User: The target is a bacterial addiction module antitoxin: MTCYKVELKKSAEKSLLKLPKPVIAKVIDLLQGLVHEPRPSGCKKLTGSTNTYRIRTGDYRVVYSIFDDVLVIDVIKIGHRKEIYKY

The starting binder is a nanobody, numbered sequentially along its chain: QLQLVESGGGLVQAGGSLRLSCTASGRAYSMGWFRQGPGKEREFVARIYIRIDYAYYADSVKGRFTISRDNAKNTLYLQMNSLKSEDTAVYYCAATTGRYVAITEGDASWGKGTRVTVSS

Computed backbone of the complex, before any changes:
Amino acid sequence: MTCYKVELKKSAEKSLLKLPKPVIAKVIDLLQGLVHEPRPSGCKKLTGSTNTYRIRTGDYRVVYSIFDDVLVIDVIKIGHRKEIYKY
Amino acid sequence: QLQLVESGGGLVQAGGSLRLSCTASGRAYSMGWFRQGPGKEREFVARIYIRIDYAYYADSVKGRFTISRDNAKNTLYLQMNSLKSEDTAVYYCAATTGRYVAITEGDASWGKGTRVTVSS
Repeated sequence: MTCYKVELKKSAEKSLLKLPKPVIAKVIDLLQGLVHEPRPSGCKKLTGSTNTYRIRTGDYRVVYSIFDDVLVIDVIKIGHRKEIYKY
Repeated sequence: QLQLVESGGGLVQAGGSLRLSCTASGRAYSMGWFRQGPGKEREFVARIYIRIDYAYYADSVKGRFTISRDNAKNTLYLQMNSLKSEDTAVYYCAATTGRYVAITEGDASWGKGTRVTVSS
């Protein structure tokens, strides 16, 4: 069974701490799913990237990079869709 | 690697309660409990993300088990109430030091386990 190591970068963790608790729960559930399924239904590859994706839960988006050769996912940004579109 | 020492296991009648403890040798980012029943694979029980103060439970234990932590002592607790025979297992403490979303076998430190037996 393929398991990815899903790591939160410091900036993503800081953003997660600011979210309402129900949103934290939904984001954590989404991120736990990436351990076994790095490209779940609804994810989109960012234009111009080789390995960076976004996926959403409600009005929030998560940006993460997949490194298939080492089975690592770096979660780099979490935020409200209106704010995250600039990054 | 963190060293993890569990305690508090024992024999208890169905409907009873036990509190498990796990002391870690250093700081962890997240800690959790897993269990392995007779003839079964190890399964997730509960996890706490220390910095975001968020606890997550397997459906089979929600409402009956409570995970908590004493940060000053680097000690994780699992309060198990309303125990059922299905809860009989060896309970393992696990911890990670990295900012990992999940506790996986390859990236976690594991304790040796403490046995819980629930009799009818």

All structures and outcomes here are computed, not measured.

Briefly, what do the binder changes R99→I and A102→V do to binding?

Expert: They are predicted to impair it greatly. R99 hydrogen-bonds to the backbone of target L8 and lies against target K10 and E13, while A102 only grazes target V35. The mutant cannot be placed reliably. Losing arginine's reach is a plausible cause, though the changes are not separated.

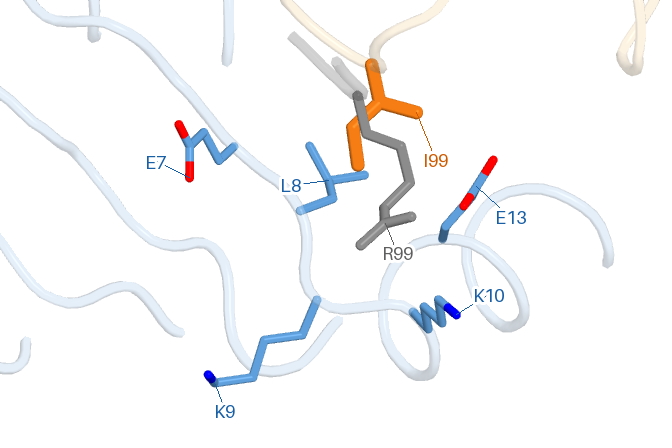
R99→I near target L8, K10 and E13, with the old side chain gray, the new one orange and target residues blue. Each close-up shows one of several predicted models, with close polar atoms joined by dashes; the text follows the consensus of the predictions, so the two can differ.

User: Do I52→F, V101→I and I103→M hurt or help?

Expert: Neither, by prediction, so the baseline stays. F52 extends beyond target L17 to neighbors including L16, I24 and I28. I101 adds target L8, and position 103 still makes no lasting contact. The wider hydrophobic coverage brings no net gain.

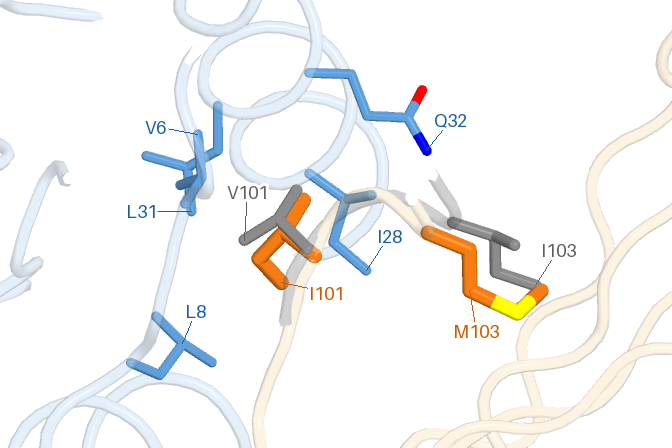
V101→I and I103→M, shown with target V6, L8 and L31.

User: Assess whether Y56→S with R99→H damages binding.

Expert: It does; predicted binding suffers badly, and no dependable complex emerges. Serine removes the ring resting on target Q32, and the shorter, mostly neutral histidine may not reproduce arginine's contacts with target L8 and E13.

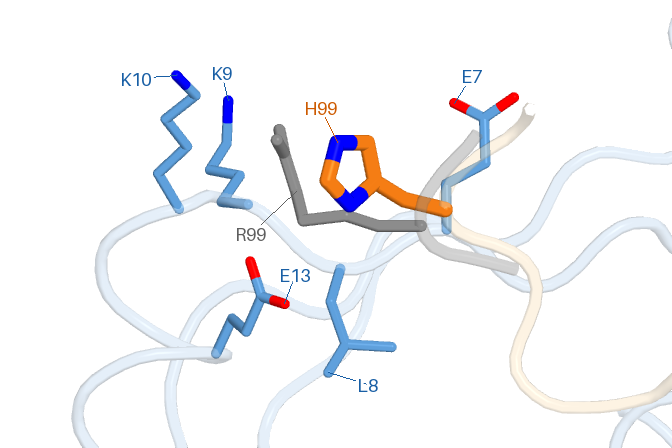
R99→H near target L8, K10 and E13.

User: Would a mutant with Y49→D, Y54→F and Y100→H bind more weakly than the baseline, or more strongly?

Expert: Much more weakly, the predictions say, with its placement uncertain. In the baseline, Y49 and Y54 cover I28 on a target helix, Y49 hydrogen-bonds to target Q32, and Y100 lies across target K5 and E7. A charged aspartate beside that hydrophobic isoleucine may be especially costly.

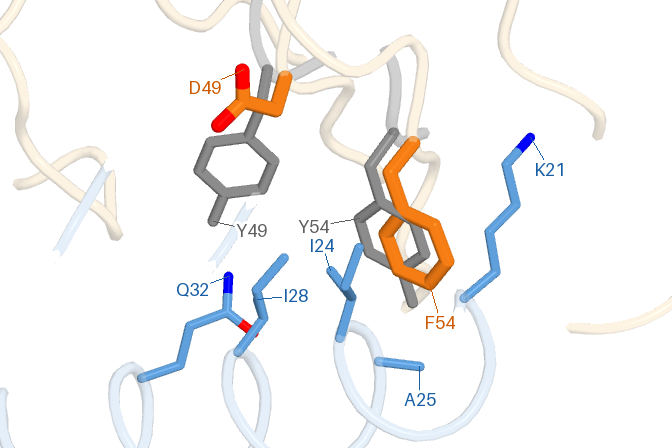
Y54→F and Y49→D near target A25, I28 and Q32.

User: In short, how do R99→V and V101→Y affect binding?

Expert: They sharply impair modelled binding, leaving no clear arrangement. V101 pairs its backbone with V6 on the target strand and nestles against target L31 and Q32. Tyrosine may be too large there, while valine at 99 lacks arginine's length and charge.

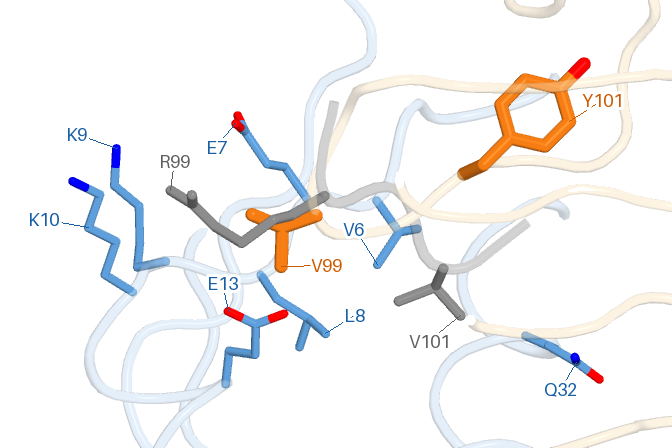
R99→V and V101→Y overlaid on the baseline pose, near target V6, L8, E13 and Q32.

User: Say whether Y54→F, T96→G and V101→F hurt or help.

Expert: They are predicted to hurt, and the mutant's position is unresolved. A ring at 101 may again crowd target V6 and L31. However, F54 also lacks a hydroxyl, and glycine could loosen the loop even though T96 has no stable target contact.

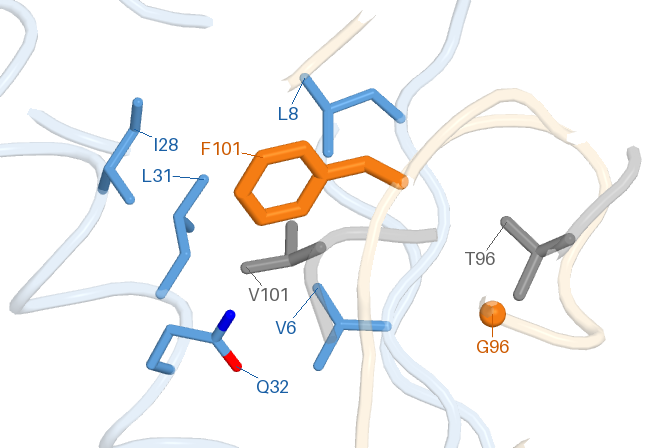
V101→F and T96→G, shown with target V6, L31 and Q32.

User: Do Y56→F, R99→K and Y100→F damage binding?

Expert: They do; computed binding falls steeply, with no trustworthy structure. The rings that met target Q32, K5 and E7 lose only their hydroxyls, and position 99 stays positive. Arginine's particular hydrogen-bonding geometry near target L8 may matter, but so might either hydroxyl.

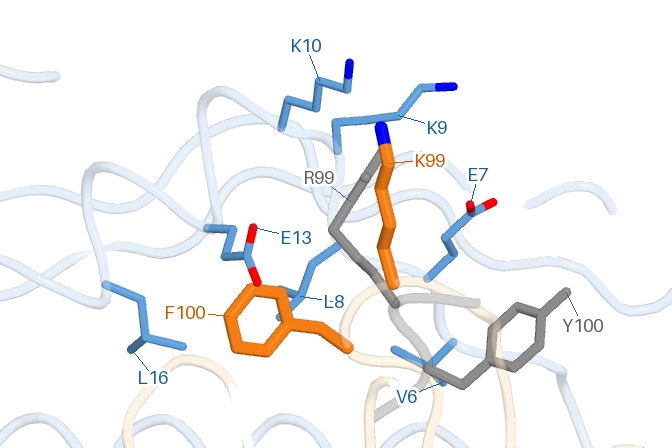
Y100→F and R99→K overlaid on the baseline pose, near target E7, L8 and E13.

User: Would R51→K with G98→R bind more weakly or more strongly?

Expert: More strongly, by prediction, and this becomes the baseline. G98 has no steady partner, whereas R98 forms a salt bridge with target E7. K51 keeps the bridge to target E13 with less packing, and I52 gains target I24. The added charge pair is a plausible contributor.

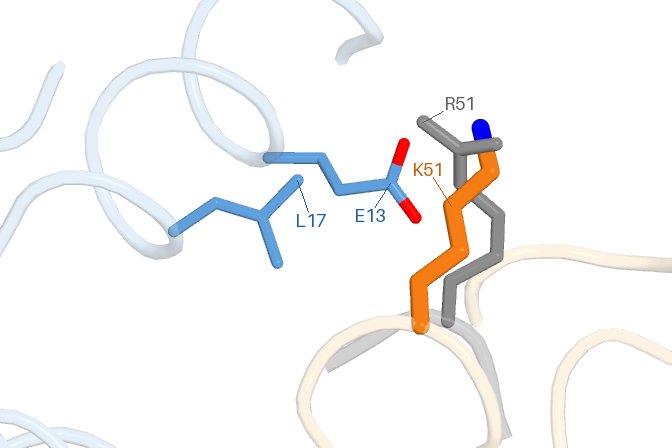
R51→K near target E13 and L17.

User: Briefly, what about A28→G, Y29→F and V101→I?

Expert: They improve predicted binding, and all carry forward. I101 keeps the backbone bond to target V6 and reaches target L8, perhaps filling that hydrophobic space better. F29 still leans on target E13, position 28 has no steady contact, and K51 loses its salt bridge. V101→I also appears in the earlier neutral mutant, so it cannot take sole credit.

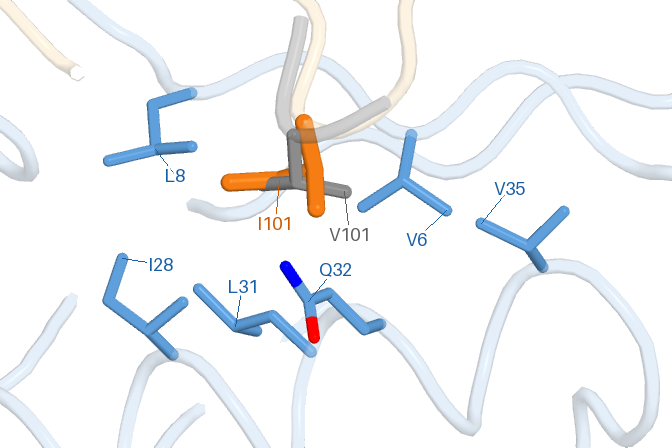
V101→I near target V6, L8 and L31.

User: Do F29→L, Y56→V and D107→S hurt or help?

Expert: They help greatly in the predictions, giving a new baseline. Position 29 shifts from target E13 to L8, a natural partner for leucine. Position 56 trades a faint contact with target Q32 for one with D29, and S107 touches target K5 without the former salt bridge.

Elsewhere, R47 meets target Q32 and Y54 hydrogen-bonds to target D29, while I52 leaves target L16 and L17 and R99 packs less against target L8. The smaller side chains may let the binder settle differently.

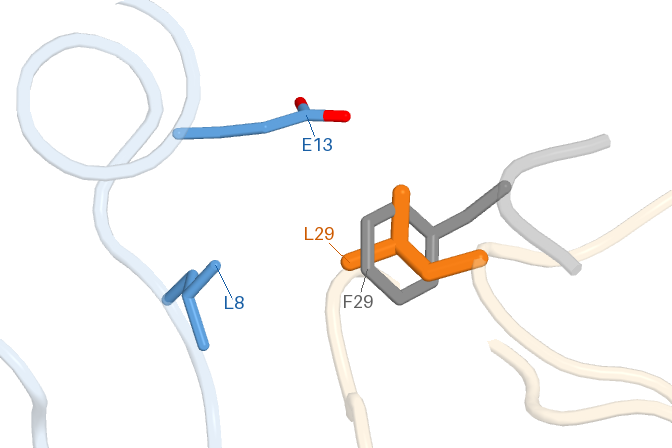
F29→L near target L8 and E13.

User: Assess whether Y49→W with I101→V damages binding.

Expert: It does; modelled binding suffers. W49 reaches target L8 and L16 but gives up tyrosine's hydrogen bond to target Q32. V101 keeps the old contacts and adds a backbone hydrogen bond with that glutamine. Y54, T104 and S107 each lose some packing, suggesting that the larger ring may displace the binder.

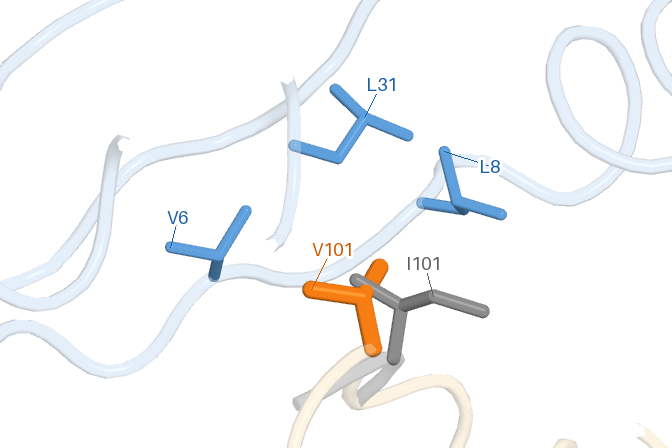
I101→V near target V6, L8 and L31.

User: Would R47→L, I101→S and A102→L make binding weaker or stronger?

Expert: Far weaker, as computed, with no reliable fit. Small, polar serine seems ill suited to replace isoleucine among target V6, L8 and L31. L47 may also forfeit the contact with target Q32, and L102 adds bulk where alanine just brushes the target.

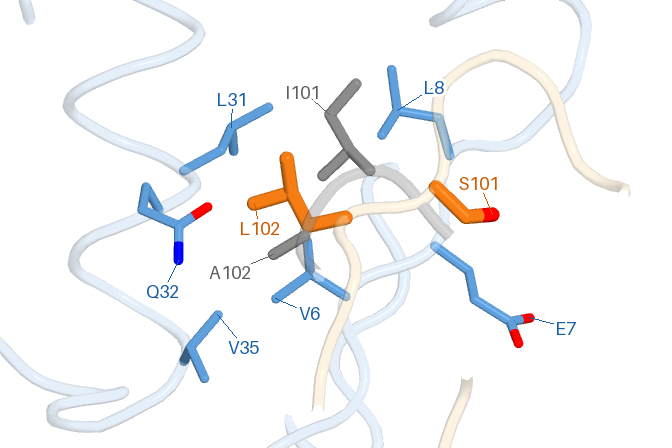
A102→L and I101→S near target V6, L8, L31 and V35.

User: In brief, what do K51→R, G106→E and S107→D do?

Expert: They severely impair predicted binding. E106 and D107 both form salt bridges with target K5, but R51 lacks the bridge to target E13 that K51 makes in this baseline. Packing by R47, Y49 and Y54 against target Q32, I28 and D29 also disappears. The new charge pairs apparently cannot offset a looser hold on the helix.

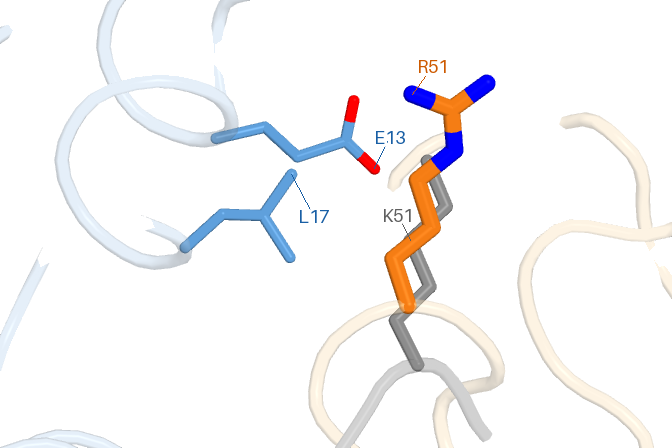
K51→R near target E13 and L17.

User: Say whether Y49→T, Y54→I and Y100→D hurt or help.

Expert: They are expected to hurt badly, and no convincing complex forms. Y49 and Y54 cover target I28 while hydrogen-bonding to target Q32 and D29, a double role that shorter side chains probably cannot fill. D100 could also repel target E7.

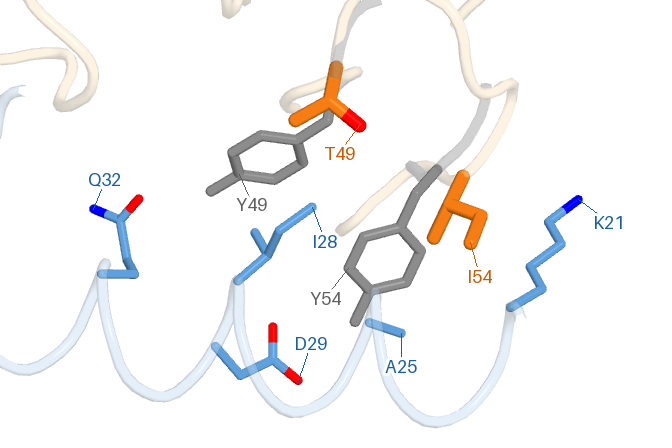
Y54→I and Y49→T overlaid on the baseline pose, near target I28, D29 and Q32.

User: Do L29→F, Y54→F and G106→D damage binding?

Expert: They do; predicted binding declines. F54 stays on the helix but loses target D29, having no hydroxyl to offer it, and T104 leaves target C3 and V35. These losses may outweigh gains that include F29 touching target E13 and D106 pairing with target K5.

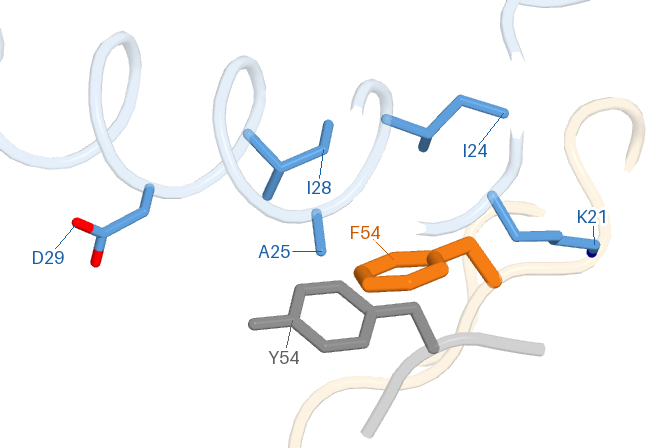
Y54→F near target A25, I28 and D29.

User: Would a mutant with I52→F, Y100→E and T104→M bind more weakly or more strongly?

Expert: More weakly, according to the predictions. E100 keeps target K5 but loses target E7, as does the R98 salt bridge, possibly because the two acids repel. F52 adds target L16 and L17, while M104 exchanges target V35 for Y4 and K5. K51 and S107 both lose packing, perhaps crowded out.

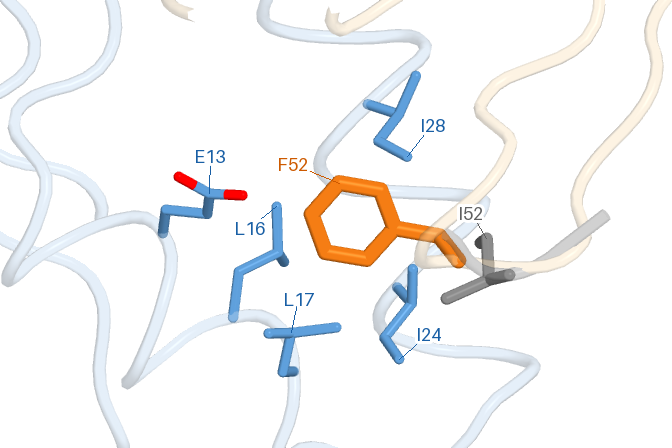
I52→F near target L16, L17, I24 and I28.

User: Briefly, how do Y49→F, Y54→F and R99→G affect binding?

Expert: They greatly impair computed binding and leave the geometry undetermined. The hydroxyls that bond to target Q32 and D29 are gone, along with the arginine that forms a salt bridge with target E13 in this baseline. Glycine may also make the backbone pairing with target L8 less stable.

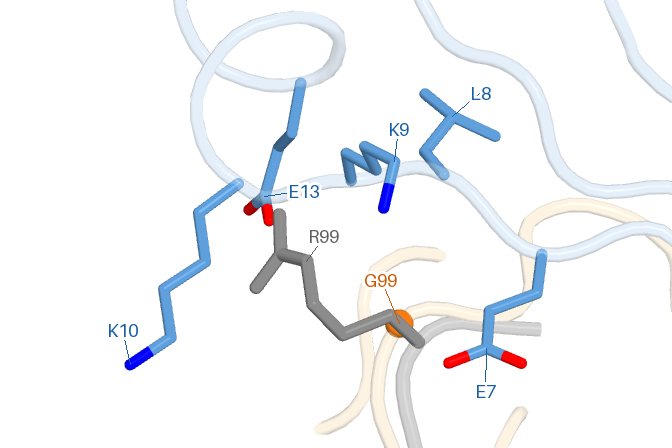
R99→G near target L8, K10 and E13.

User: Do R99→M, G106→Q and S107→D hurt or help?

Expert: They are predicted to hurt severely, with no credible placement. Methionine is long but cannot replace arginine's salt bridge to target E13. That is a likely cost, although the changes beside target K5 may contribute.

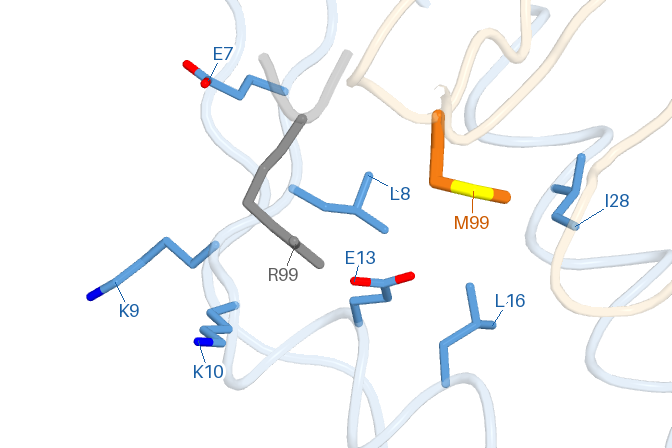
R99→M overlaid on the baseline pose, near target L8, K10 and E13.

User: Which design is best overall?

Expert: The baseline carrying A28→G, Y29→L, R51→K, Y56→V, G98→R, V101→I and D107→S. It is predicted to bind far better than the start, with a confidently modelled interface.

Its sequence is: QLQLVESGGGLVQAGGSLRLSCTASGRGLSMGWFRQGPGKEREFVARIYIKIDYAVYADSVKGRFTISRDNAKNTLYLQMNSLKSEDTAVYYCAATTRRYIAITEGSASWGKGTRVTVSS

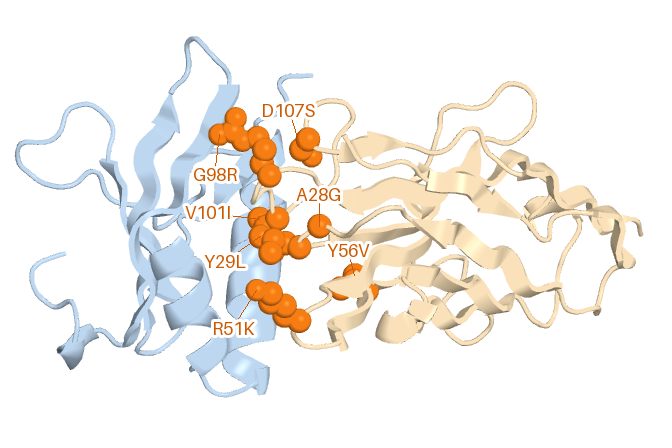
The final complex, with the target pale blue, the binder pale orange and side chains that differ from the start as orange spheres.

User: What does this target want from a binder?

Expert: The changes come in groups, so single-position preferences are inferences. Along the target strand, the predictions favor backbone pairing by binder positions 99 and 101, with isoleucine at 101 among target V6, L8 and L31, and Y100 over target K5 and E7. They favor positive partners for the target's acids: R98 for target E7, and K51 and R99 for target E13.

On the helix, they favor tyrosines at 49 and 54, whose rings cover target I28 and whose hydroxyls reach target Q32 and D29. Modest side chains at binder L29, I52, V56 and S107 complete the fit.

They disfavor mutants that replace R99 or those tyrosines, put an aromatic or small polar residue at 101, or place acids at 100, 106 or 107, even where a salt bridge to target K5 results.